The starting design was an antibody Fv directed at a TumE family toxin-antitoxin protein from Thiothrix lacustris.

Target: MAYNTMMKAKKLLDSKHAFDDGAIQQLVIWDLPKPVFGSQHHYKYSLYYGKNGERIVGYDNERGKGDHKHIHGQEYPYTFSGLDVLVRDFLDDVKRVKHER

Starting design: VH: EVQLVESGGGLVQPGRSLRLSCAASGFTFSKFDMHWARQVPGKGLEWVSGIKPDGSIIEYADSVKGRFAMSRDNAKNSLYLEMNSLRTEDTALYYCAKEPNWNGSDSESYKTVWGQGTTVTVSS VL: DIQMTQSPSSLSASVGDRVTITCRASQSIKLKLSWYQQKPGKAPKLLINSALIQQSGVPPWFSGSGSGTDFTLTISSLQPEDFATYYCQQIFSDPWTFGQGTKVEIK

Folding the sequences together gives this model.
Amino acid sequence: MAYNTMMKAKKLLDSKHAFDDGAIQQLVIWDLPKPVFGSQHHYKYSLYYGKNGERIVGYDNERGKGDHKHIHGQEYPYTFSGLDVLVRDFLDDVKRVKHER
Amino acid sequence: EVQLVESGGGLVQPGRSLRLSCAASGFTFSKFDMHWARQVPGKGLEWVSGIKPDGSIIEYADSVKGRFAMSRDNAKNSLYLEMNSLRTEDTALYYCAKEPNWNGSDSESYKTVWGQGTTVTVSS
Amino acid sequence: DIQMTQSPSSLSASVGDRVTITCRASQSIKLKLSWYQQKPGKAPKLLINSALIQQSGVPPWFSGSGSGTDFTLTISSLQPEDFATYYCQQIFSDPWTFGQGTKVEIK
Repeated sequence: MAYNTMMKAKKLLDSKHAFDDGAIQQLVIWDLPKPVFGSQHHYKYSLYYGKNGERIVGYDNERGKGDHKHIHGQEYPYTFSGLDVLVRDFLDDVKRVKHER
Repeated sequence: EVQLVESGGGLVQPGRSLRLSCAASGFTFSKFDMHWARQVPGKGLEWVSGIKPDGSIIEYADSVKGRFAMSRDNAKNSLYLEMNSLRTEDTALYYCAKEPNWNGSDSESYKTVWGQGTTVTVSS
Repeated sequence: DIQMTQSPSSLSASVGDRVTITCRASQSIKLKLSWYQQKPGKAPKLLINSALIQQSGVPPWFSGSGSGTDFTLTISSLQPEDFATYYCQQIFSDPWTFGQGTKVEIK
């Protein structure tokens, strides 16, 4: 059986890191067989950085809301420009919020 | 800490057989695809074979298909490679490797991990 | 099979130089690429996972970029300890395939 036109969702990235200060960073990206509702591409993602159960930085396109991000609880639209750009934008935001202290 | 320790390498004559073992620790072995790879000294890396967590599907490089048999024992956290009809070109440092499992619960689940290798020398 | 074409095959550089190593896949592998450092007599050391994710304990002057078919490992300021051979590897599908390696030598 090859990967046929009825392929299941495939996980492309699942990275979880726990920092010494108790912060958690988790990146999950799926490649879906159909476009994600509300997005112009086939990737479903949830990128998270938070502490004590509170999301500080988030990028996701879940629940039909399209591509968007969260910084300190505020939601912003996000323009998807590729997988590597997505991850880089997220990690840059995480670096930025870490330096705000 | 994830550890993979290969053993069973040695010097053998062409046409003979050898069995490699890989002892795994620090992760839930039964949840992961496992692989064998090899490296001829001074040369690049070559994939040898891979096996699904339950052992249901095993794949081999064309160069070893029909001669090598990969298996796993999840109760013993062990991976095996039976190498039959060995040839001089099978001489290499053999590594076992853990493939990432994207459904795992910790950061080590999402990394490829390699053992330190065991040397196989096939010579007259 | 997915071919991985790595370039250059070797290079010489001075301490402090920016070094760029590229890897091209014969078909899209999305983010399923690893970068390794290997010194003589040692097992490969994972530097970058999933094309972009720097591993714990890896010096900050290593970074990865790219997705799809074109990938880059960057050493932003080469150090004496970075003498090694570097390999890219795809884990998108079996068989795993590797670039042929890039030997980095200090001038």

All structures were computed, as was every judgment of whether a swap raised, lowered or preserved binding; nothing was measured. Numbering is sequential along each chain, and binder residues are marked VH or VL.

The Fv sat across a target strand and a nearby helix. On the strand side, VH W102 and VH Y110 of CDR-H3 covered K11, L13 and D14, while VL K30, VL K32 and VL I53 lay against L12 and L13. VL L31, VL L52 and the framework residue VL S67 met the helix at L83, D84 and V87.

## Mutant 1

Here VL L31->Y + VL L52->F was examined. The first leucine had touched target L83, and the second D84 and V87. Predicted binding was greatly diminished. The mutant could not be placed reliably on the target. Aromatic rings may be too bulky against this helix, although neither swap was tested alone.

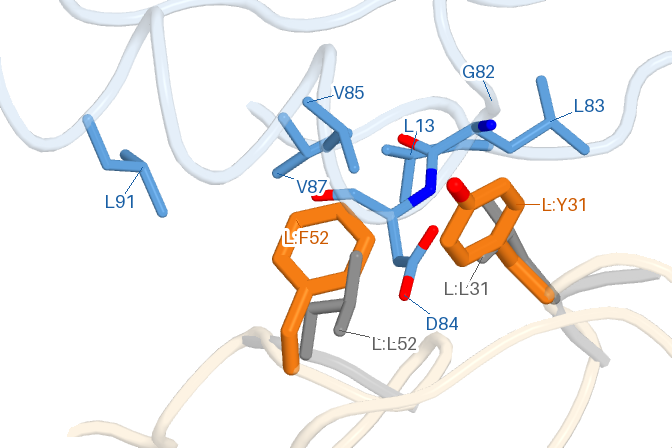
VL L31->Y + VL L52->F, overlaid on the earlier pose near target L83, D84 and V87, with old side chains gray, new ones orange and target residues blue. Dashes in these pictures mark polar contacts in a single prediction; some don't hold up in repeat predictions, and the text doesn't count them.

## Mutant 2

This mutant carried VH W102->Y + VH S107->I + VH Y110->N + VL L31->I. VH W102 had touched target K11, L13 and D14, with a backbone hydrogen bond to K11. VH Y110 had touched D14, VL L31 had touched L83, and VH S107 had no steady partner. Relative to the starting design, the swaps left the predicted association essentially unaltered.

VH Y102 kept the hydrogen bond but lost L13, VH I107 reached K16, and VH N110 hydrogen-bonded to the D14 backbone. VL I31 touched both L12 and L83, while VL K32 lost its hydrogen bond to the K11 backbone. Gains and losses may have cancelled, and the swaps were not kept.

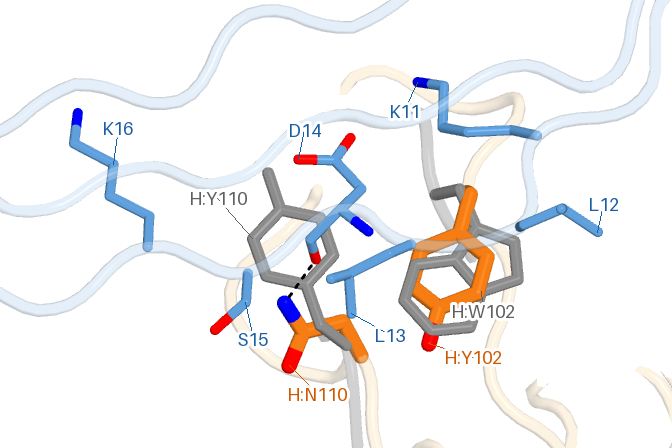
VH W102->Y + VH Y110->N beside target K11 through K16.

## Mutant 3

VL K30->Y replaced a CDR-L1 lysine that rested on target L12, formed a salt bridge with D31 and hydrogen-bonded to Y43. Binding after the swap was predicted to be weaker, and no dependable pose emerged. Lysine offers a hydrocarbon stem for the leucine and a charged tip for the aspartate, and neutral tyrosine presumably could not fill both roles.

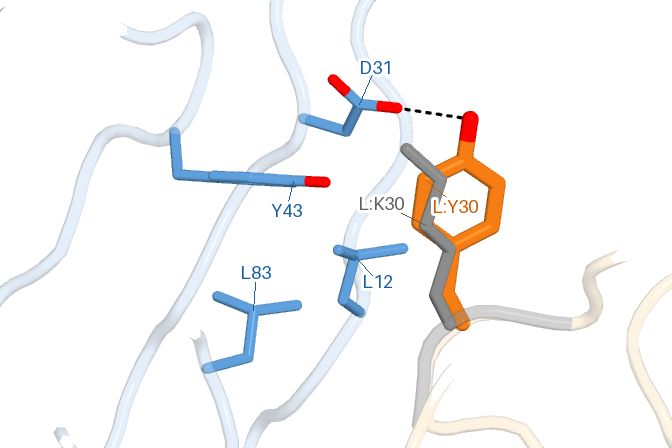
VL K30->Y near target L12, D31, Y43 and L83.

## Mutant 4

The swaps were VH W102->Y + VH S105->A + VH Y110->F + VL I53->S. The VH aromatics had covered target K11, L13 and D14, VL I53 had touched L13, and VH S105 had no regular contact. Against the target, the mutant was predicted to perform far worse than the starting design. Its placement was uncertain. A small, polar serine may have left L13 poorly covered, but that effect was not isolated.

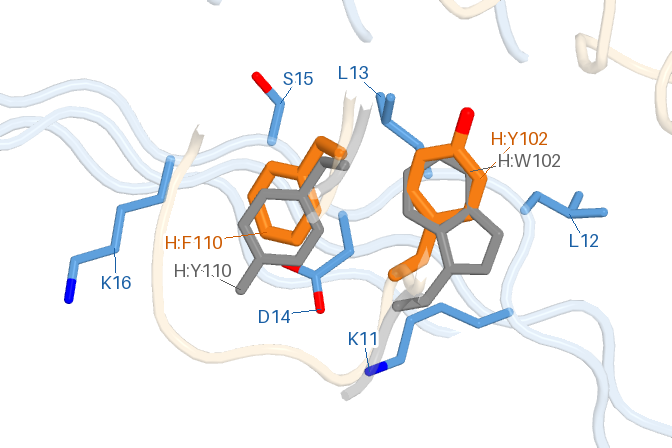
VH W102->Y + VH Y110->F, overlaid on the earlier pose near target K11 through K16.

## Mutant 5

Here VL L31->G was examined, removing the side chain that lay against target L83. Modelled binding was sharply diminished, and the complex had no well-defined arrangement. Glycine probably left a hydrophobic gap and may also have loosened CDR-L1.

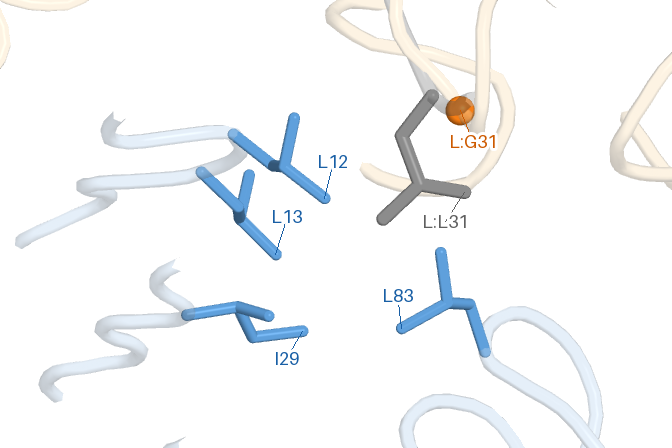
VL L31->G, overlaid on the earlier pose near target L12, L13, I29 and L83.

## Mutant 6

VH W102->Y was now tested alone, at the tryptophan spanning target K11, L13 and D14. Relative to the starting design, it made no real difference to the computed association and was not retained. Tyrosine kept the packing and backbone hydrogen bond at K11 but lost L13 and D14, suggesting that the larger ring's extra reach contributed little.

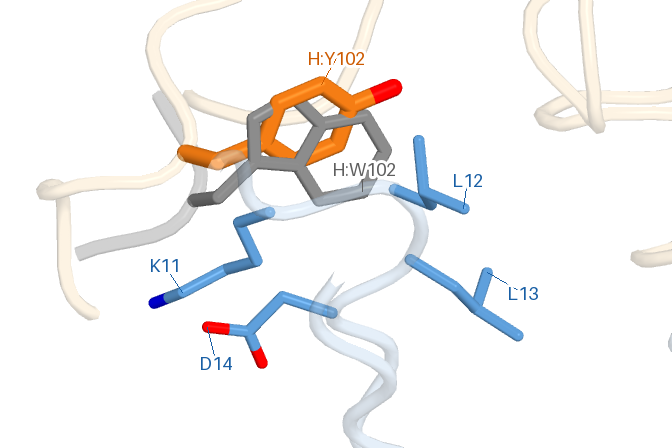
VH W102->Y beside target K11, L12, L13 and D14.

## Mutant 7

This mutant combined VH Y110->A + VL K30->F + VL L31->V + VL L52->K. The original residues had contacted, respectively, target D14; L12, D31 and Y43; L83; and D84 and V87. Binding after these swaps was predicted to be much weaker. No trustworthy pose was found. Losing the charge facing D31 was a plausible contributor, as in mutant 3, but any of the swaps could have mattered.

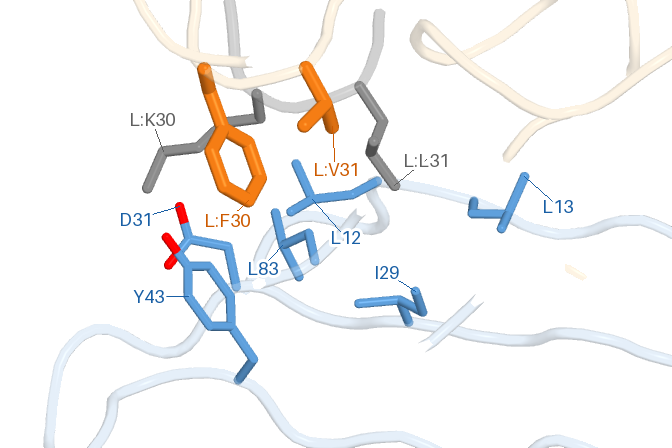
VL K30->F + VL L31->V, overlaid on the earlier pose near target L12, D31, Y43 and L83.

## Mutant 8

VL S50->Y changed a CDR-L2 serine that only grazed target L12 and L13. The mutant was predicted to perform far worse than the starting design and could not be positioned with confidence. The serine's faint contacts did not explain this; it may have occupied a space too tight for a ring.

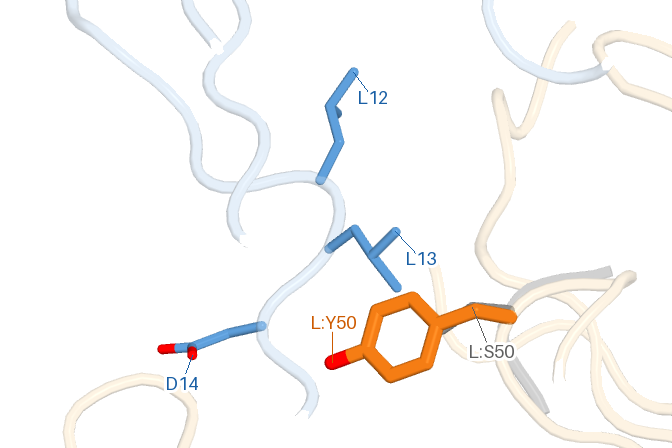
VL S50->Y beside target L12, L13 and D14.

## Mutant 9

Here VH S107->M + VH Y110->R + VL L31->K + VL S50->R was examined. VH S107 had lacked a steady partner, VH Y110 had touched target D14, VL L31 had touched L83, and VL S50 had brushed L12 and L13. Predicted binding was greatly diminished, with no settled pose. The VL swaps put long, charged side chains beside target leucines, a likely but unseparated source of the loss.

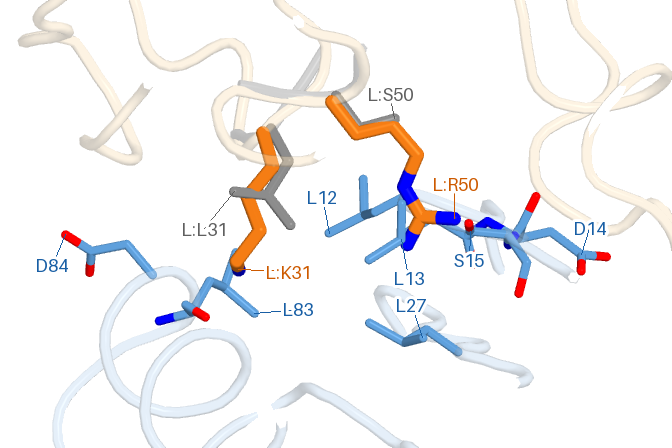
VL L31->K + VL S50->R, overlaid on the earlier pose near target L12, L13 and L83.

## Mutant 10

The swaps were VH N103->D + VH Y110->L + VL K30->R + VL L31->Y. VH N103 had made no consistent contact, VH Y110 had met target D14, and the VL pair had engaged L12, D31, Y43 and L83. Relative to the starting design, the modelled association weakened severely, and the pose was unreliable. Tyrosine at VL 31 may again have been too large, so the result did not establish whether arginine could serve at VL 30.

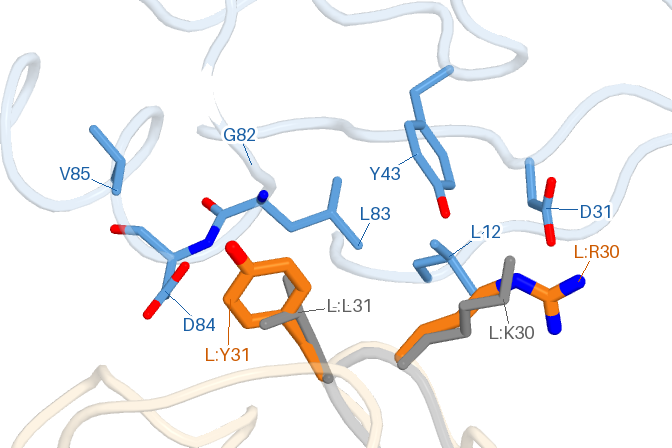
VL K30->R + VL L31->Y, overlaid on the earlier pose near target L12, D31, Y43 and L83.

## Mutant 11

VL I53->L changed the shape of the CDR-L2 residue touching target L13. Binding after the swap was predicted to be stronger, and this became the best design so far. Leucine kept the L13 contact, and neighboring VL L52 gained one with R88 on the helix. Moving the branch away from the backbone may have let the loop settle more closely while remaining hydrophobic.

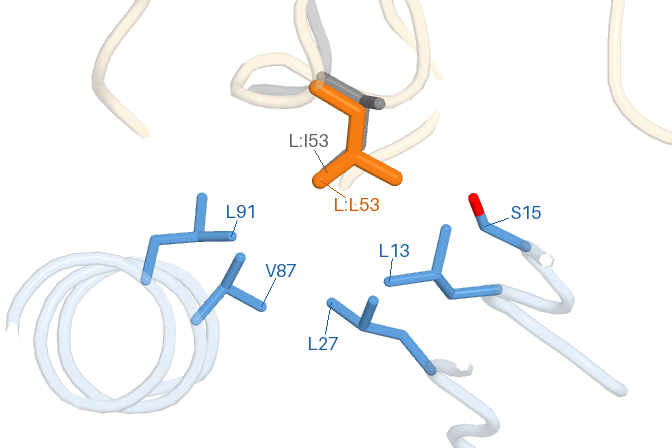
VL I53->L near target L13, S15, L27, V87 and L91.

## Mutant 12

VL L31->V, made on mutant 11, shortened the side chain facing target L83. The mutant was predicted to perform far worse than the best design so far, and its position on the target was unresolved. Because glycine had also been costly, whereas isoleucine was tolerated within mutant 2, the site appeared to need a hydrophobic side chain of about leucine's size.

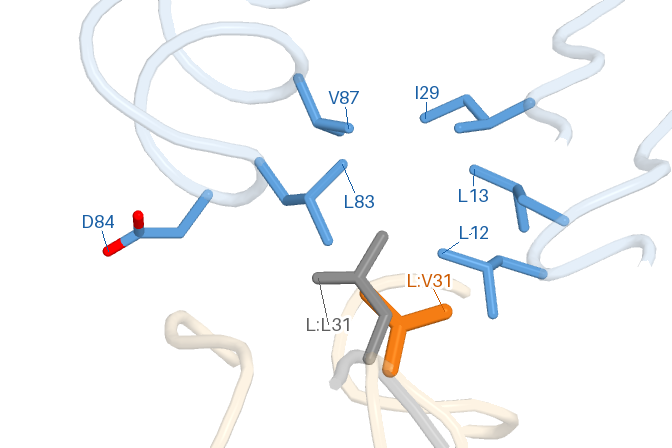
VL L31->V, overlaid on the earlier pose near target L12, L13, L83 and V87.

## Mutant 13

Here VL F92->Y + VL D94->L was examined in CDR-L3. The phenylalanine had only skimmed target K10, and the aspartate had no stable contact. Predicted binding was enhanced, and both swaps were carried forward. VL Y92 lay against K10, while VL L94 still had no steady partner. An aromatic ring suits lysine's hydrocarbon stem, and tyrosine's hydroxyl may suit its polar surroundings, though the two swaps' effects were not separated.

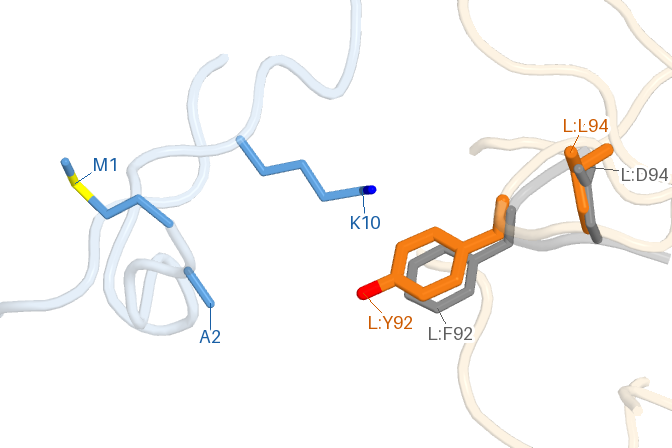
VL F92->Y + VL D94->L with target M1, A2 and K10.

## Mutant 14

This mutant carried VL K30->R + VL S50->R + VL L52->I + VL S56->T. VL K30 had engaged target L12, D31, Y43 and L83, and VL L52 had touched D84, V87 and R88. The serines had lightly contacted L13 and H17, respectively. Relative to the best design so far, the predicted association weakened greatly, leaving no credible pose. Crowding at VL 50 would fit mutants 8 and 9, but the changes at VL 30 and VL 52 were also plausible causes.

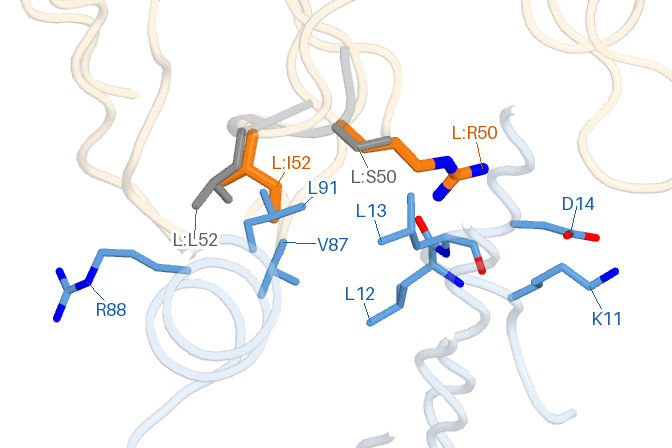
VL L52->I + VL S50->R, overlaid on the earlier pose near target L12, L13, V87 and R88.

## Mutant 15

The swaps were VH S107->L + VH K111->M + VL I29->V + VL S93->D. VH S107 had grazed target K16, and the others had no lasting contact. Binding after these swaps was predicted to be stronger than for mutant 13, and all were kept. VH L107 rested against K16 and VL D93 formed a salt bridge with K10, while VH M111 and VL V29 remained without steady partners. Covering one lysine and pairing with the other's charge could explain the gain, but no swap was isolated.

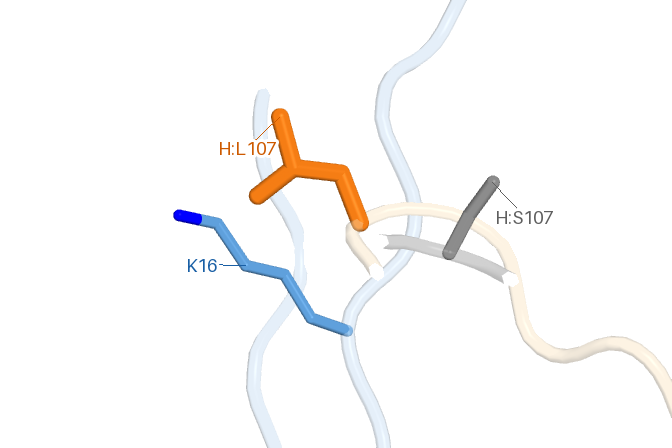
VH S107->L beside target K16.

## What the target wants

Mutant 15, which also carried the swaps of mutants 11 and 13, was the best design overall. It was predicted to bind far better than the starting design, with a confidently modelled interface.

Final design: VH: EVQLVESGGGLVQPGRSLRLSCAASGFTFSKFDMHWARQVPGKGLEWVSGIKPDGSIIEYADSVKGRFAMSRDNAKNSLYLEMNSLRTEDTALYYCAKEPNWNGSDLESYMTVWGQGTTVTVSS VL: DIQMTQSPSSLSASVGDRVTITCRASQSVKLKLSWYQQKPGKAPKLLINSALLQQSGVPPWFSGSGSGTDFTLTISSLQPEDFATYYCQQIYDLPWTFGQGTKVEIK

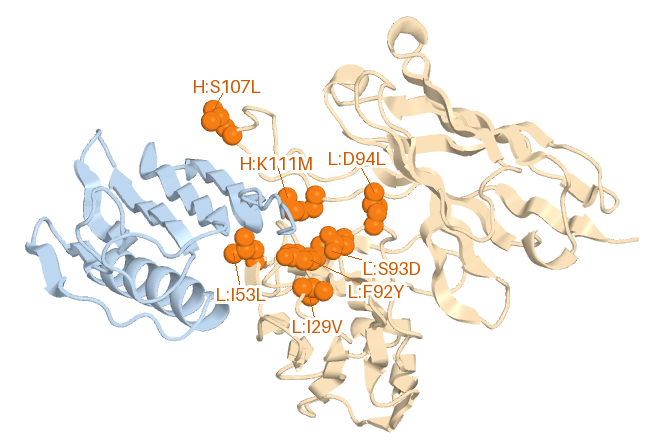
The final complex, with the target pale blue, the binder pale orange and side chains that differ from the start as orange spheres.

In the predictions, VL carried most of the interface. They favored lysine at VL 30, pairing with target D31 and hydrogen-bonding to Y43, and leucine at VL 31 against L83. Leucine at VL 53 was preferred to isoleucine against L13. VL L52 stayed against D84 and R88, VL K32 against L12, and VL S67 hydrogen-bonded to D84, although none of these was varied alone.

Around this core, the predictions favored designs that engaged the strand's lysines, with VL Y92 and VL D93 at K10 and VH L107 at K16; each arrived alongside other swaps. VH 102 accepted either tryptophan or tyrosine.

The predictions argued most directly against shrinking VL 31, placing tyrosine at VL 30 or putting a bulky ring at VL 50. Combined swaps also cautioned, less conclusively, against aromatic or charged residues at VL 31 and VL 52, arginine at VL 30 or VL 50, and a small polar residue at VL 53.